# Editing a minibinder against a DUF5103 domain-containing protein

A phenylalanine in a loop, touched by side chains from two binder helices, marked the site on this target, a DUF5103 domain-containing protein from Hydrotalea. The starting design was an 88-residue minibinder. All structures and changes in binding described here were computed, and none was measured.

Target sequence: MKRIYFLAFVFLVCGQLPALAQQNDTLPNFSVHALTKNKNQISWINPYPDCNQLVVQRSYDSLKFFTSIFSAQSPELVQNGFVDNQFTPGVTVYYRIFYVQQGGKYFFTASKSADNLRVMADAQKNNQILLPGQPLQNNETIIMFRIFNKERDSLLYMLEPKDYRHFKDSITTKTKDTLSIVAENEIILKRYIPKMVWKPSIFVFTNNKGYVTIALPNTKIHDYSVKFFNDKNEFVFQMNGIKDPYLVVDKSNFLHAGWFYFELYEDHHLQEKNKFYIEKDF

Starting binder: MEEKRVELPLGPDYDEKEYHESLLEIISLAKEEFGSTSAYRRFMKRLREAGGDQEAIADVIIEFAAMYPQIQVERDDKKLLFILRRAR

Structure prediction before any mutation:
């Protein structure tokens, strides 16, 4: 694997300004959101399928001394975020994205420090509650768009209104997710859940030779059991105290070919209910 | 510094037992280091949804690794290399 980004990174880290090597209109848009005083969430949507490398960099200076802290392994995939918890608290931290397109063209974003969510975070952290109907007095008349999950219990993104169109276009182009405006500055991101297509279990399955196989992590420290049921949902047999991490189950225990269901338990807690198929070529 | 390396075989001529043993080791390392996190719970959910699809499993591992700088993943047509570094 060639490390082309390393050579470009070294040249640009030496304090050269991005006057000639960068084109801002091709760079991914990103945001930095302070979750706590010790955690910053860096979020981006990569609209460019020809991206070969995407690296998050950090510095305590807005222009110089950036260090790579995260490298995307599949930079062409939509990647929503990275949480940095290794920076020095109480000091302004700057982030930028280093981005390489196919053919070796490389770019740096402008650097950003964390967005100011101090009012909301301070209210939660200090157990202070803003009174209903009392407006937050700040010098900005337009507050950020807030993008929540479907349940509205997690803030996923916070964007300036001017950046929303590009964000929406990226979501609708790269995913099947939907965005629904539910208030003037609040948006729900509903993730697309494809129709259920049955997938075999990675733990209890029929292997490529037709043998029923149980493959379990941590059998030395966890108590595993598996219950088996036929296609009429009738109990067939059970295995307890499974100590082998990879175990082939004798077909004679199932009595016939066809579909079978199972319940996998770890320390008496149900982990998975699924099914597998036994071929009729006895 | 301690480094744990697991090779997950990919491609057409893999040994199925070796594949599952390697996948189970990756799961065990992720649970040991990150097992109390919501990212680990999502990782396990995504793995179950991928099922026996090697490409989907590799994508899930890569996405999990992207959450933590302690994890490095390298991939070619024949294998996925999972590297966990511990500062102990």

That phenylalanine, target Phe203, met Leu24 and Ile27 of the binder's first helix and Met44 of its second. The first helix made most of the contacts, running from Glu16, beside target Asn208, to Lys31, beside target His222.

1. The edit p.Ile62Gln, in helix 3, was predicted to improve binding, and this mutant became the running best. Neither the isoleucine nor the more polar glutamine had steady contact with the target. The binder shifted position, but the contacts did not explain the gain.

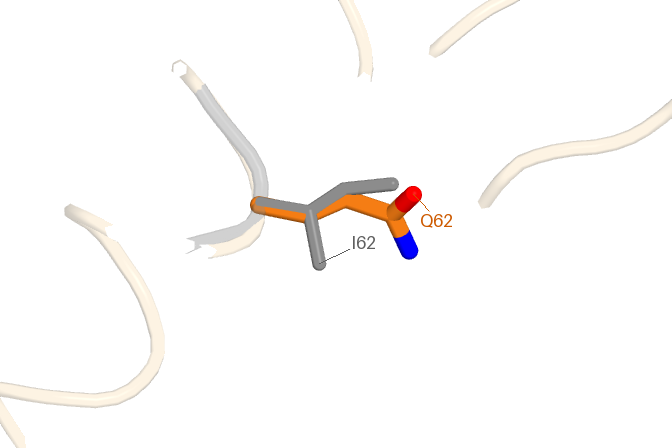
The p.Ile62Gln edit, old side chain gray and new orange; target residues, blue in other close-ups, are too distant to appear. These views use one predicted model apiece and draw its polar contacts as dashes; the text counts only contacts that most of the models share.

2. In helix 1, p.Lys17Pro was computed to be unfavorable and was dropped. Lysine had rested against target Tyr246, which proline only grazed. The pose moved, and binder Leu24 lost target Phe203. Proline lacks a backbone amide hydrogen, so it may have disturbed the helix as well as reducing the packing.

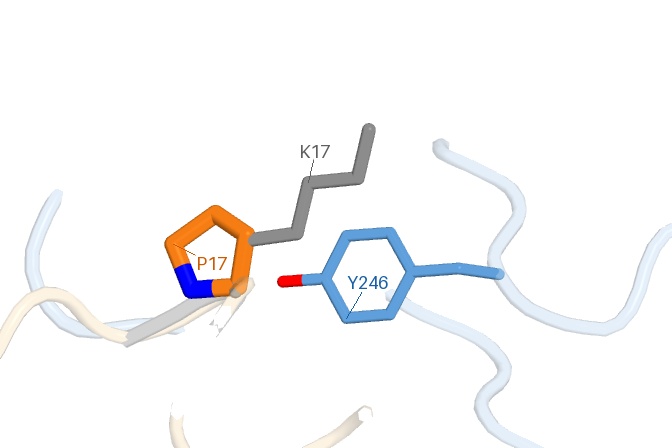
The p.Lys17Pro edit beside target Tyr246.

3. Predicted binding was essentially unchanged by p.Met67Leu, in helix 3, and methionine stayed. Neither side chain engaged the target steadily. Binder Arg48 lost its packing against target Glu272 at no evident cost.

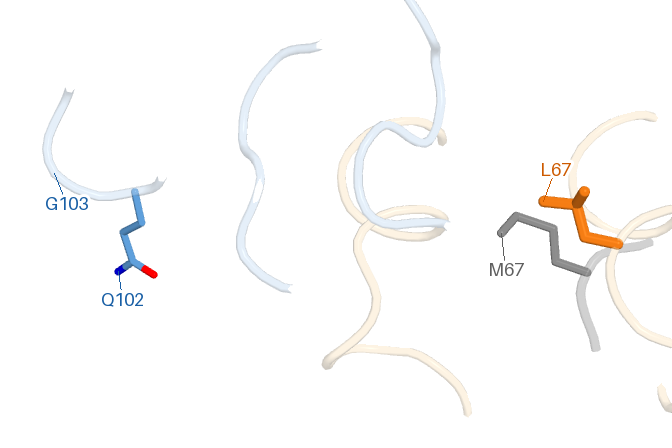
The p.Met67Leu edit with target Gln102 and Gly103.

4. The helix 1 edit p.Lys31Tyr was predicted to improve binding greatly and was carried forward. Lysine had packed against and hydrogen-bonded to target His222, and formed a salt bridge with target Glu266. Tyrosine instead lay against target Ile221 and His222. As the binder resettled, its Arg48 reached target Phe203 and its Ile57 reached target Ile202. The salt bridge was evidently dispensable, and the gain may have owed as much to removing lysine and changing the pose as to adding a ring.

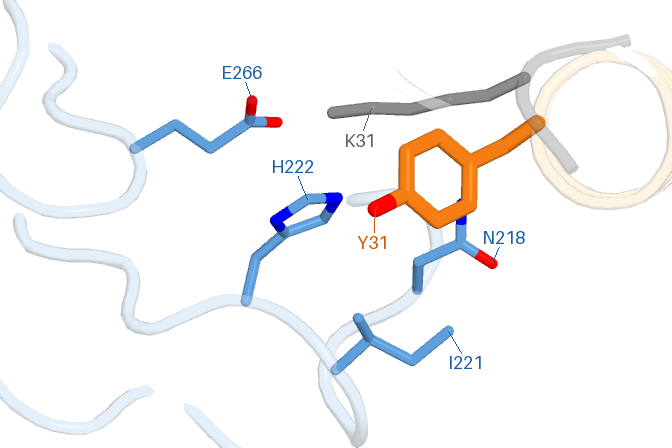
The p.Lys31Tyr edit among target Asn218, Ile221, His222 and Glu266.

5. The mutant carrying p.Ser28Leu, in helix 1, was computed to be strongly unfavorable and was discarded. Serine's hydrogen bond to target Asn218 gave way to glancing contact with Asn218 and Ile221, and binder Leu24 came off target Phe203. A larger, nonpolar side chain apparently offered little in exchange for that polar bond.

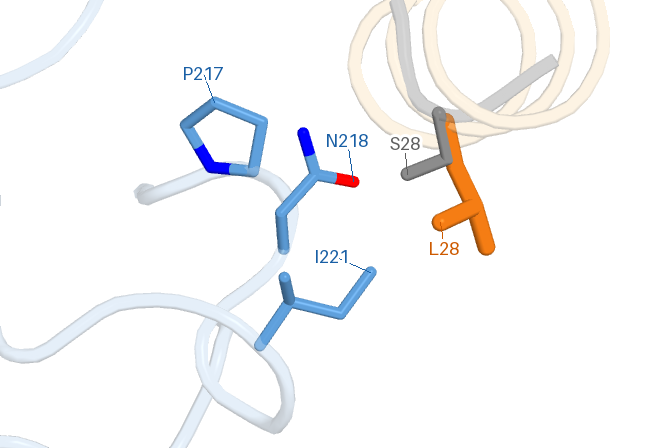
The p.Ser28Leu edit near target Pro217, Asn218 and Ile221.

6. Reversing a charge in helix 2 with p.Arg48Glu was predicted to impair binding severely, so arginine remained. It had lain against target Phe203 and Glu272 and hydrogen-bonded to the backbone of target Gln271. Glutamate lost these contacts and put a negative charge near Glu272. Repulsion probably contributed to the altered pose, in which binder Ile57 left target Ile202.

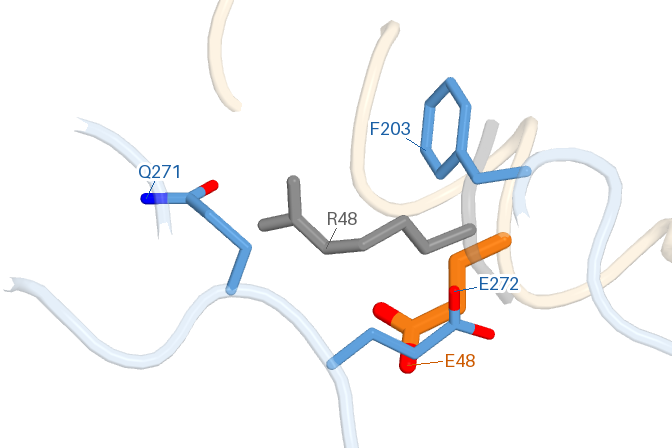
The p.Arg48Glu edit with target Phe203, Gln271 and Glu272.

7. The double mutant p.Ser28Tyr/p.Gly52Ser was computed to be unfavorable, and neither edit was kept. Tyrosine traded the hydrogen bond to target Asn218 for packing. In the loop after helix 2, the new serine retained glycine's backbone hydrogen bond with target Pro200, packed against that residue and bonded to the backbone of target Ser201. The pose also changed. The lost Asn218 bond was a plausible cause, given mutant 5, but the two edits were not separated.

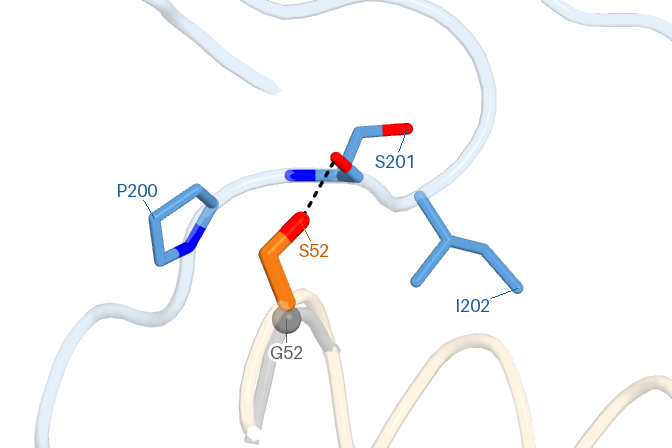
The p.Gly52Ser edit beside target Pro200, Ser201 and Ile202.

8. A large impairment of binding was predicted for the loop edit p.Gly52Trp, which was set aside. Tryptophan preserved the backbone bond with target Pro200, added a bond to the Ser201 backbone and pressed against Pro200, Ile202 and Phe205. However, the binder moved: its Glu16 lost a hydrogen bond to target Asn208, and its Leu23 and Leu24 lost target Ile202 and Phe203, respectively. Accommodating the bulky ring seemed to cost helix 1 more than the loop gained.

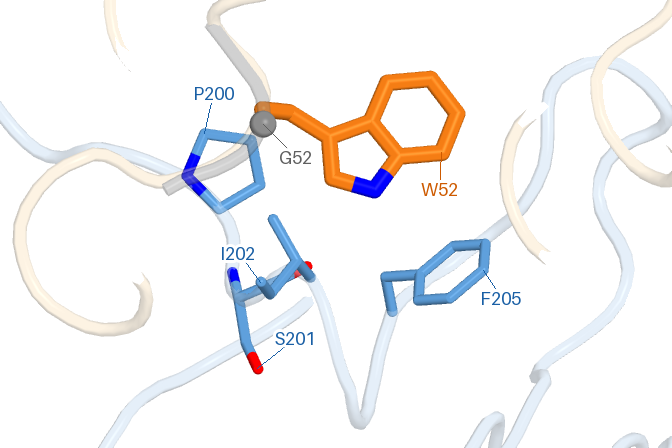
The p.Gly52Trp edit with target Pro200, Ser201, Ile202 and Phe205.

9. Back in helix 1, p.His20Arg was predicted to impair binding and was not retained. Arginine kept histidine's packing against target Phe205 and Tyr246, adding contact with Ala215 and a hydrogen bond to the Ile202 backbone. Meanwhile, binder Ile57 lost target Ile202. A compact ring may have suited the two aromatic partners better than a long, charged chain.

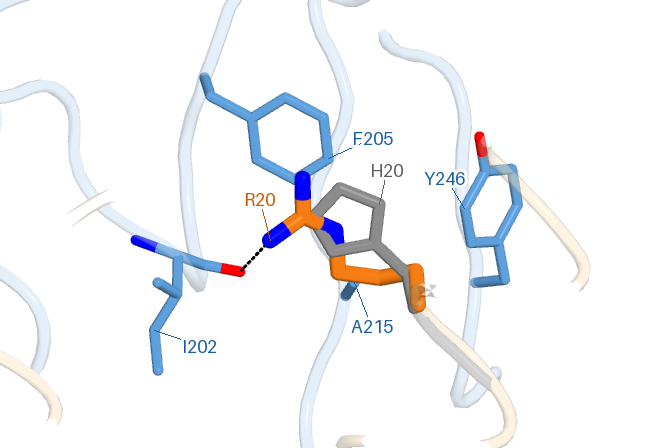
The p.His20Arg edit among target Ile202, Phe205, Ala215 and Tyr246.

10. Together, p.Glu21Leu/p.Gly52Pro were computed to be favorable, and both entered the running best. In helix 1, leucine brushed target Tyr246, whereas glutamate had made no steady contact. In the loop, proline exchanged the backbone bond with target Pro200 for packing. Binder Ala50 gained a backbone hydrogen bond to target Lys199, while binder Leu23 lost target Ile202. Proline may have stiffened the loop usefully, but neither edit could be credited alone.

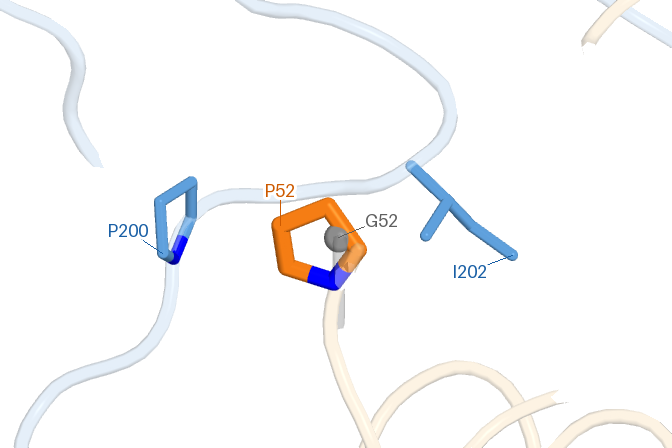
The p.Gly52Pro edit beside target Pro200 and Ile202.

11. With p.Leu24Tyr, in the middle of helix 1, binding was predicted to be greatly impaired, and leucine stayed. It had nestled among target Phe203, Ala215, Leu216, Pro217 and Pro245. Tyrosine kept all but Pro245 and hydrogen-bonded to the target backbone at Ile202 and Ala215. Those bonds presumably could not pay for fitting a longer, more polar side chain into a hydrophobic patch.

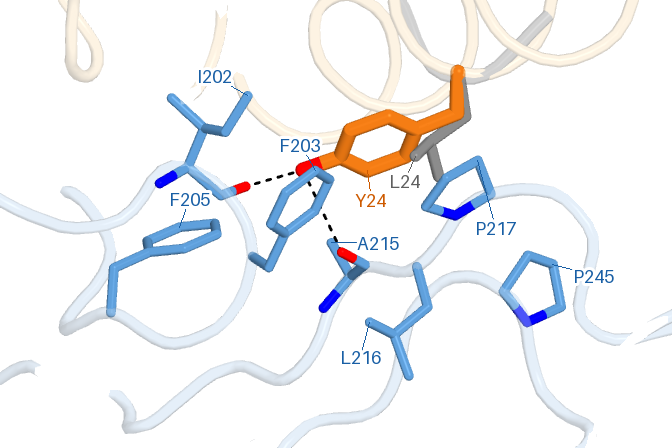
The p.Leu24Tyr edit amid target Ile202, Phe203, Phe205, Ala215, Leu216, Pro217 and Pro245.

12. The helix 3 edit p.Ala66Gln was computed to be neutral and was not adopted. Although the pose shifted, neither alanine nor glutamine made lasting contact with the target.

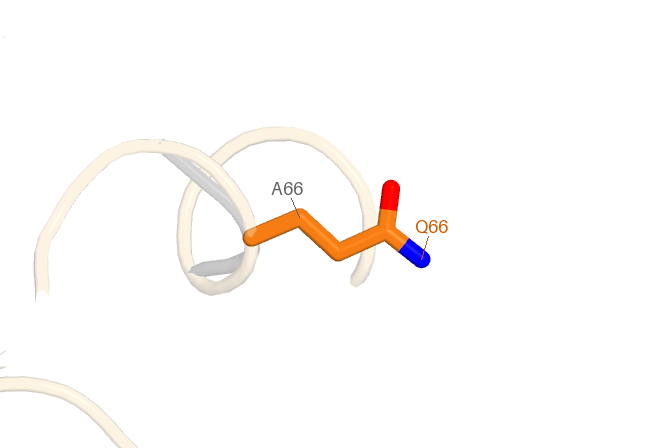
The p.Ala66Gln edit, with no target residue near enough to draw.

13. Introducing an acid into helix 1 with p.Ser28Asp left predicted binding about the same, so serine remained. Aspartate replaced serine's hydrogen bond to target Asn218 with one to that residue's backbone, and both it and binder Tyr31 packed against Asn218. Set beside the leucine and tyrosine mutants, this suggested a preference for a small hydrogen-bonding side chain.

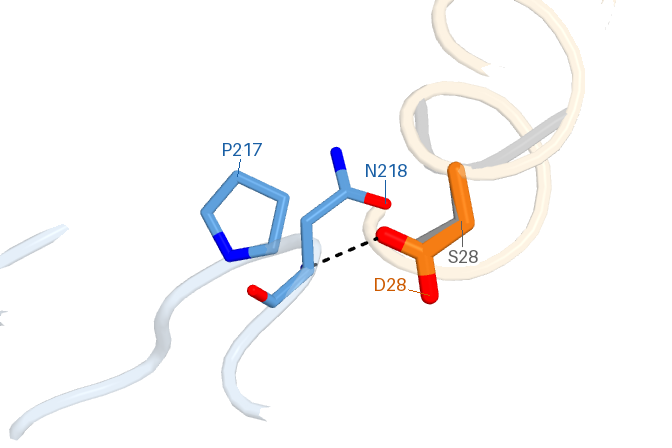
The p.Ser28Asp edit near target Pro217 and Asn218.

14. The edit p.His20Arg recurred, now on the running best from mutant 10, and was again computed to be unfavorable. Arginine packed against target Phe205 and Tyr246, as histidine had, and bonded to the target's Ile202 backbone. No contact was lost elsewhere, so the earlier loss at binder Ile57 was unlikely to be the whole explanation. Histidine was kept.

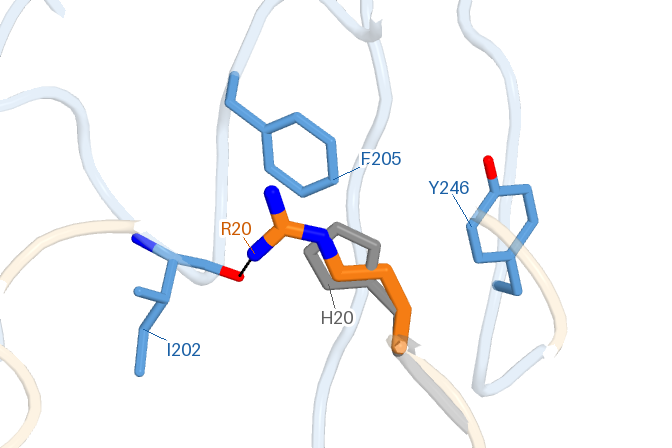
The p.His20Arg edit with target Ile202, Phe205 and Tyr246.

15. Little change in binding was predicted for p.Tyr31Glu, in helix 1, and tyrosine was retained. Glutamate gave up target Ile221 but still packed against His222 and hydrogen-bonded to it and Asn218, despite lying near the like-charged target Glu266. Binder Ser28 gained a bond to the target's Asn218 backbone, while binder Ala50 lost its bond to target Lys199. Polar bonds could apparently stand in for aromatic packing here.

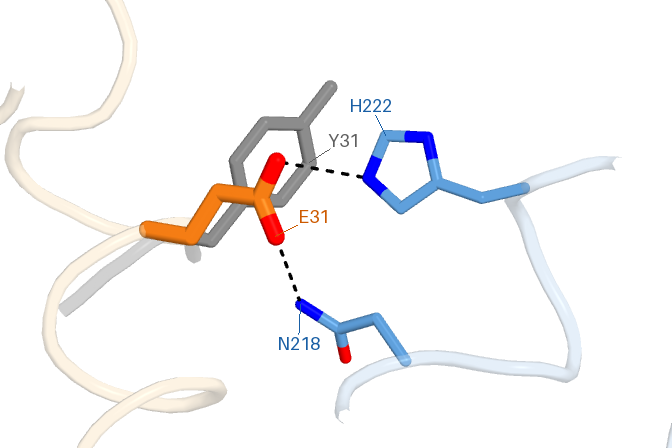
The p.Tyr31Glu edit beside target Asn218 and His222.

16. The helix 2 pair p.Met44Tyr/p.Glu49Gln was predicted to impair binding and was dropped. Tyrosine met target Phe203 as methionine had, and glutamine, like glutamate, only skimmed target Lys199. In the shifted pose, binder Ser28 and Arg48 gained bonds to the target backbone at Asn218 and Gln271, but binder Ile57 lost target Ile202. That loss may have mattered, though neither edit could be singled out.

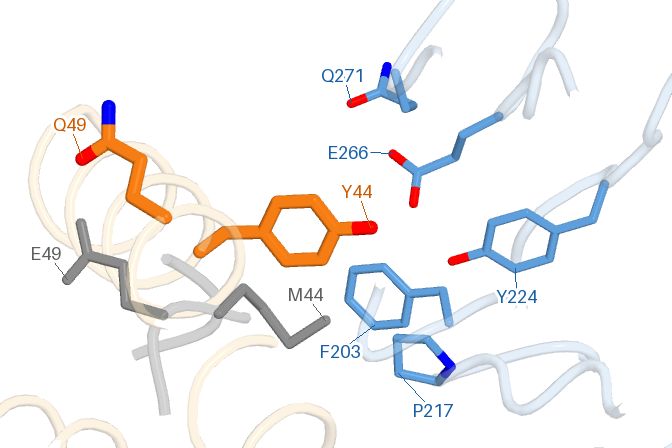
The p.Met44Tyr/p.Glu49Gln edits with target Phe203, Pro217, Tyr224, Glu266 and Gln271.

The best design overall was mutant 10, carrying p.Glu21Leu/p.Lys31Tyr/p.Gly52Pro/p.Ile62Gln. Its binding was predicted to be greatly improved over the start, and its interface was modelled with confidence.

Final binder: MEEKRVELPLGPDYDEKEYHLSLLEIISLAYEEFGSTSAYRRFMKRLREAGPDQEAIADVIQEFAAMYPQIQVERDDKKLLFILRRAR

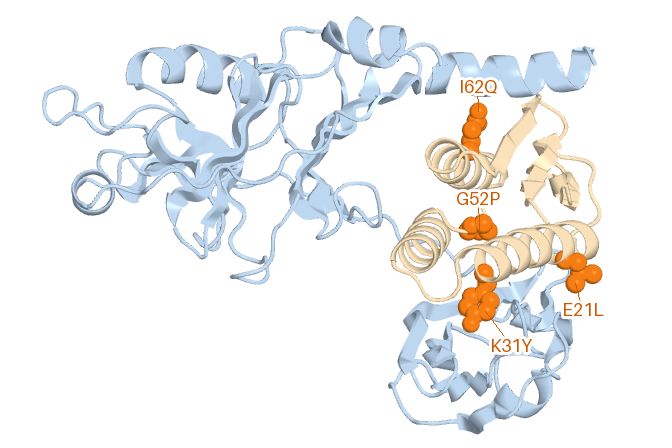
The final complex, target pale blue and binder pale orange, with side chains that differ from the start as orange spheres.

Against this target, the predictions favored a hydrophobic center, with binder Leu24, Ile27 and Met44 gathered around target Phe203 and binder Ile57 on target Ile202. Along helix 1, they favored histidine at position 20 against target Phe205 and Tyr246, serine or aspartate at 28 bonding to target Asn218, and tyrosine or glutamate, rather than lysine, at 31 beside target His222. Binder Glu16, never edited, supplied hydrogen bonds to target Asn208. Arginine was preferred at 48, near target Glu272, as was proline at 52, against target Pro200, at least when paired with leucine at 21.

The predictions disfavored proline at binder position 17, arginine at 20, tyrosine at 24, bulky side chains at 28, a negative charge at 48 and tryptophan at 52. Extra contacts at an edited residue were a poor guide to predicted binding, especially when packing against target Ile202 or Phe203 was lost elsewhere.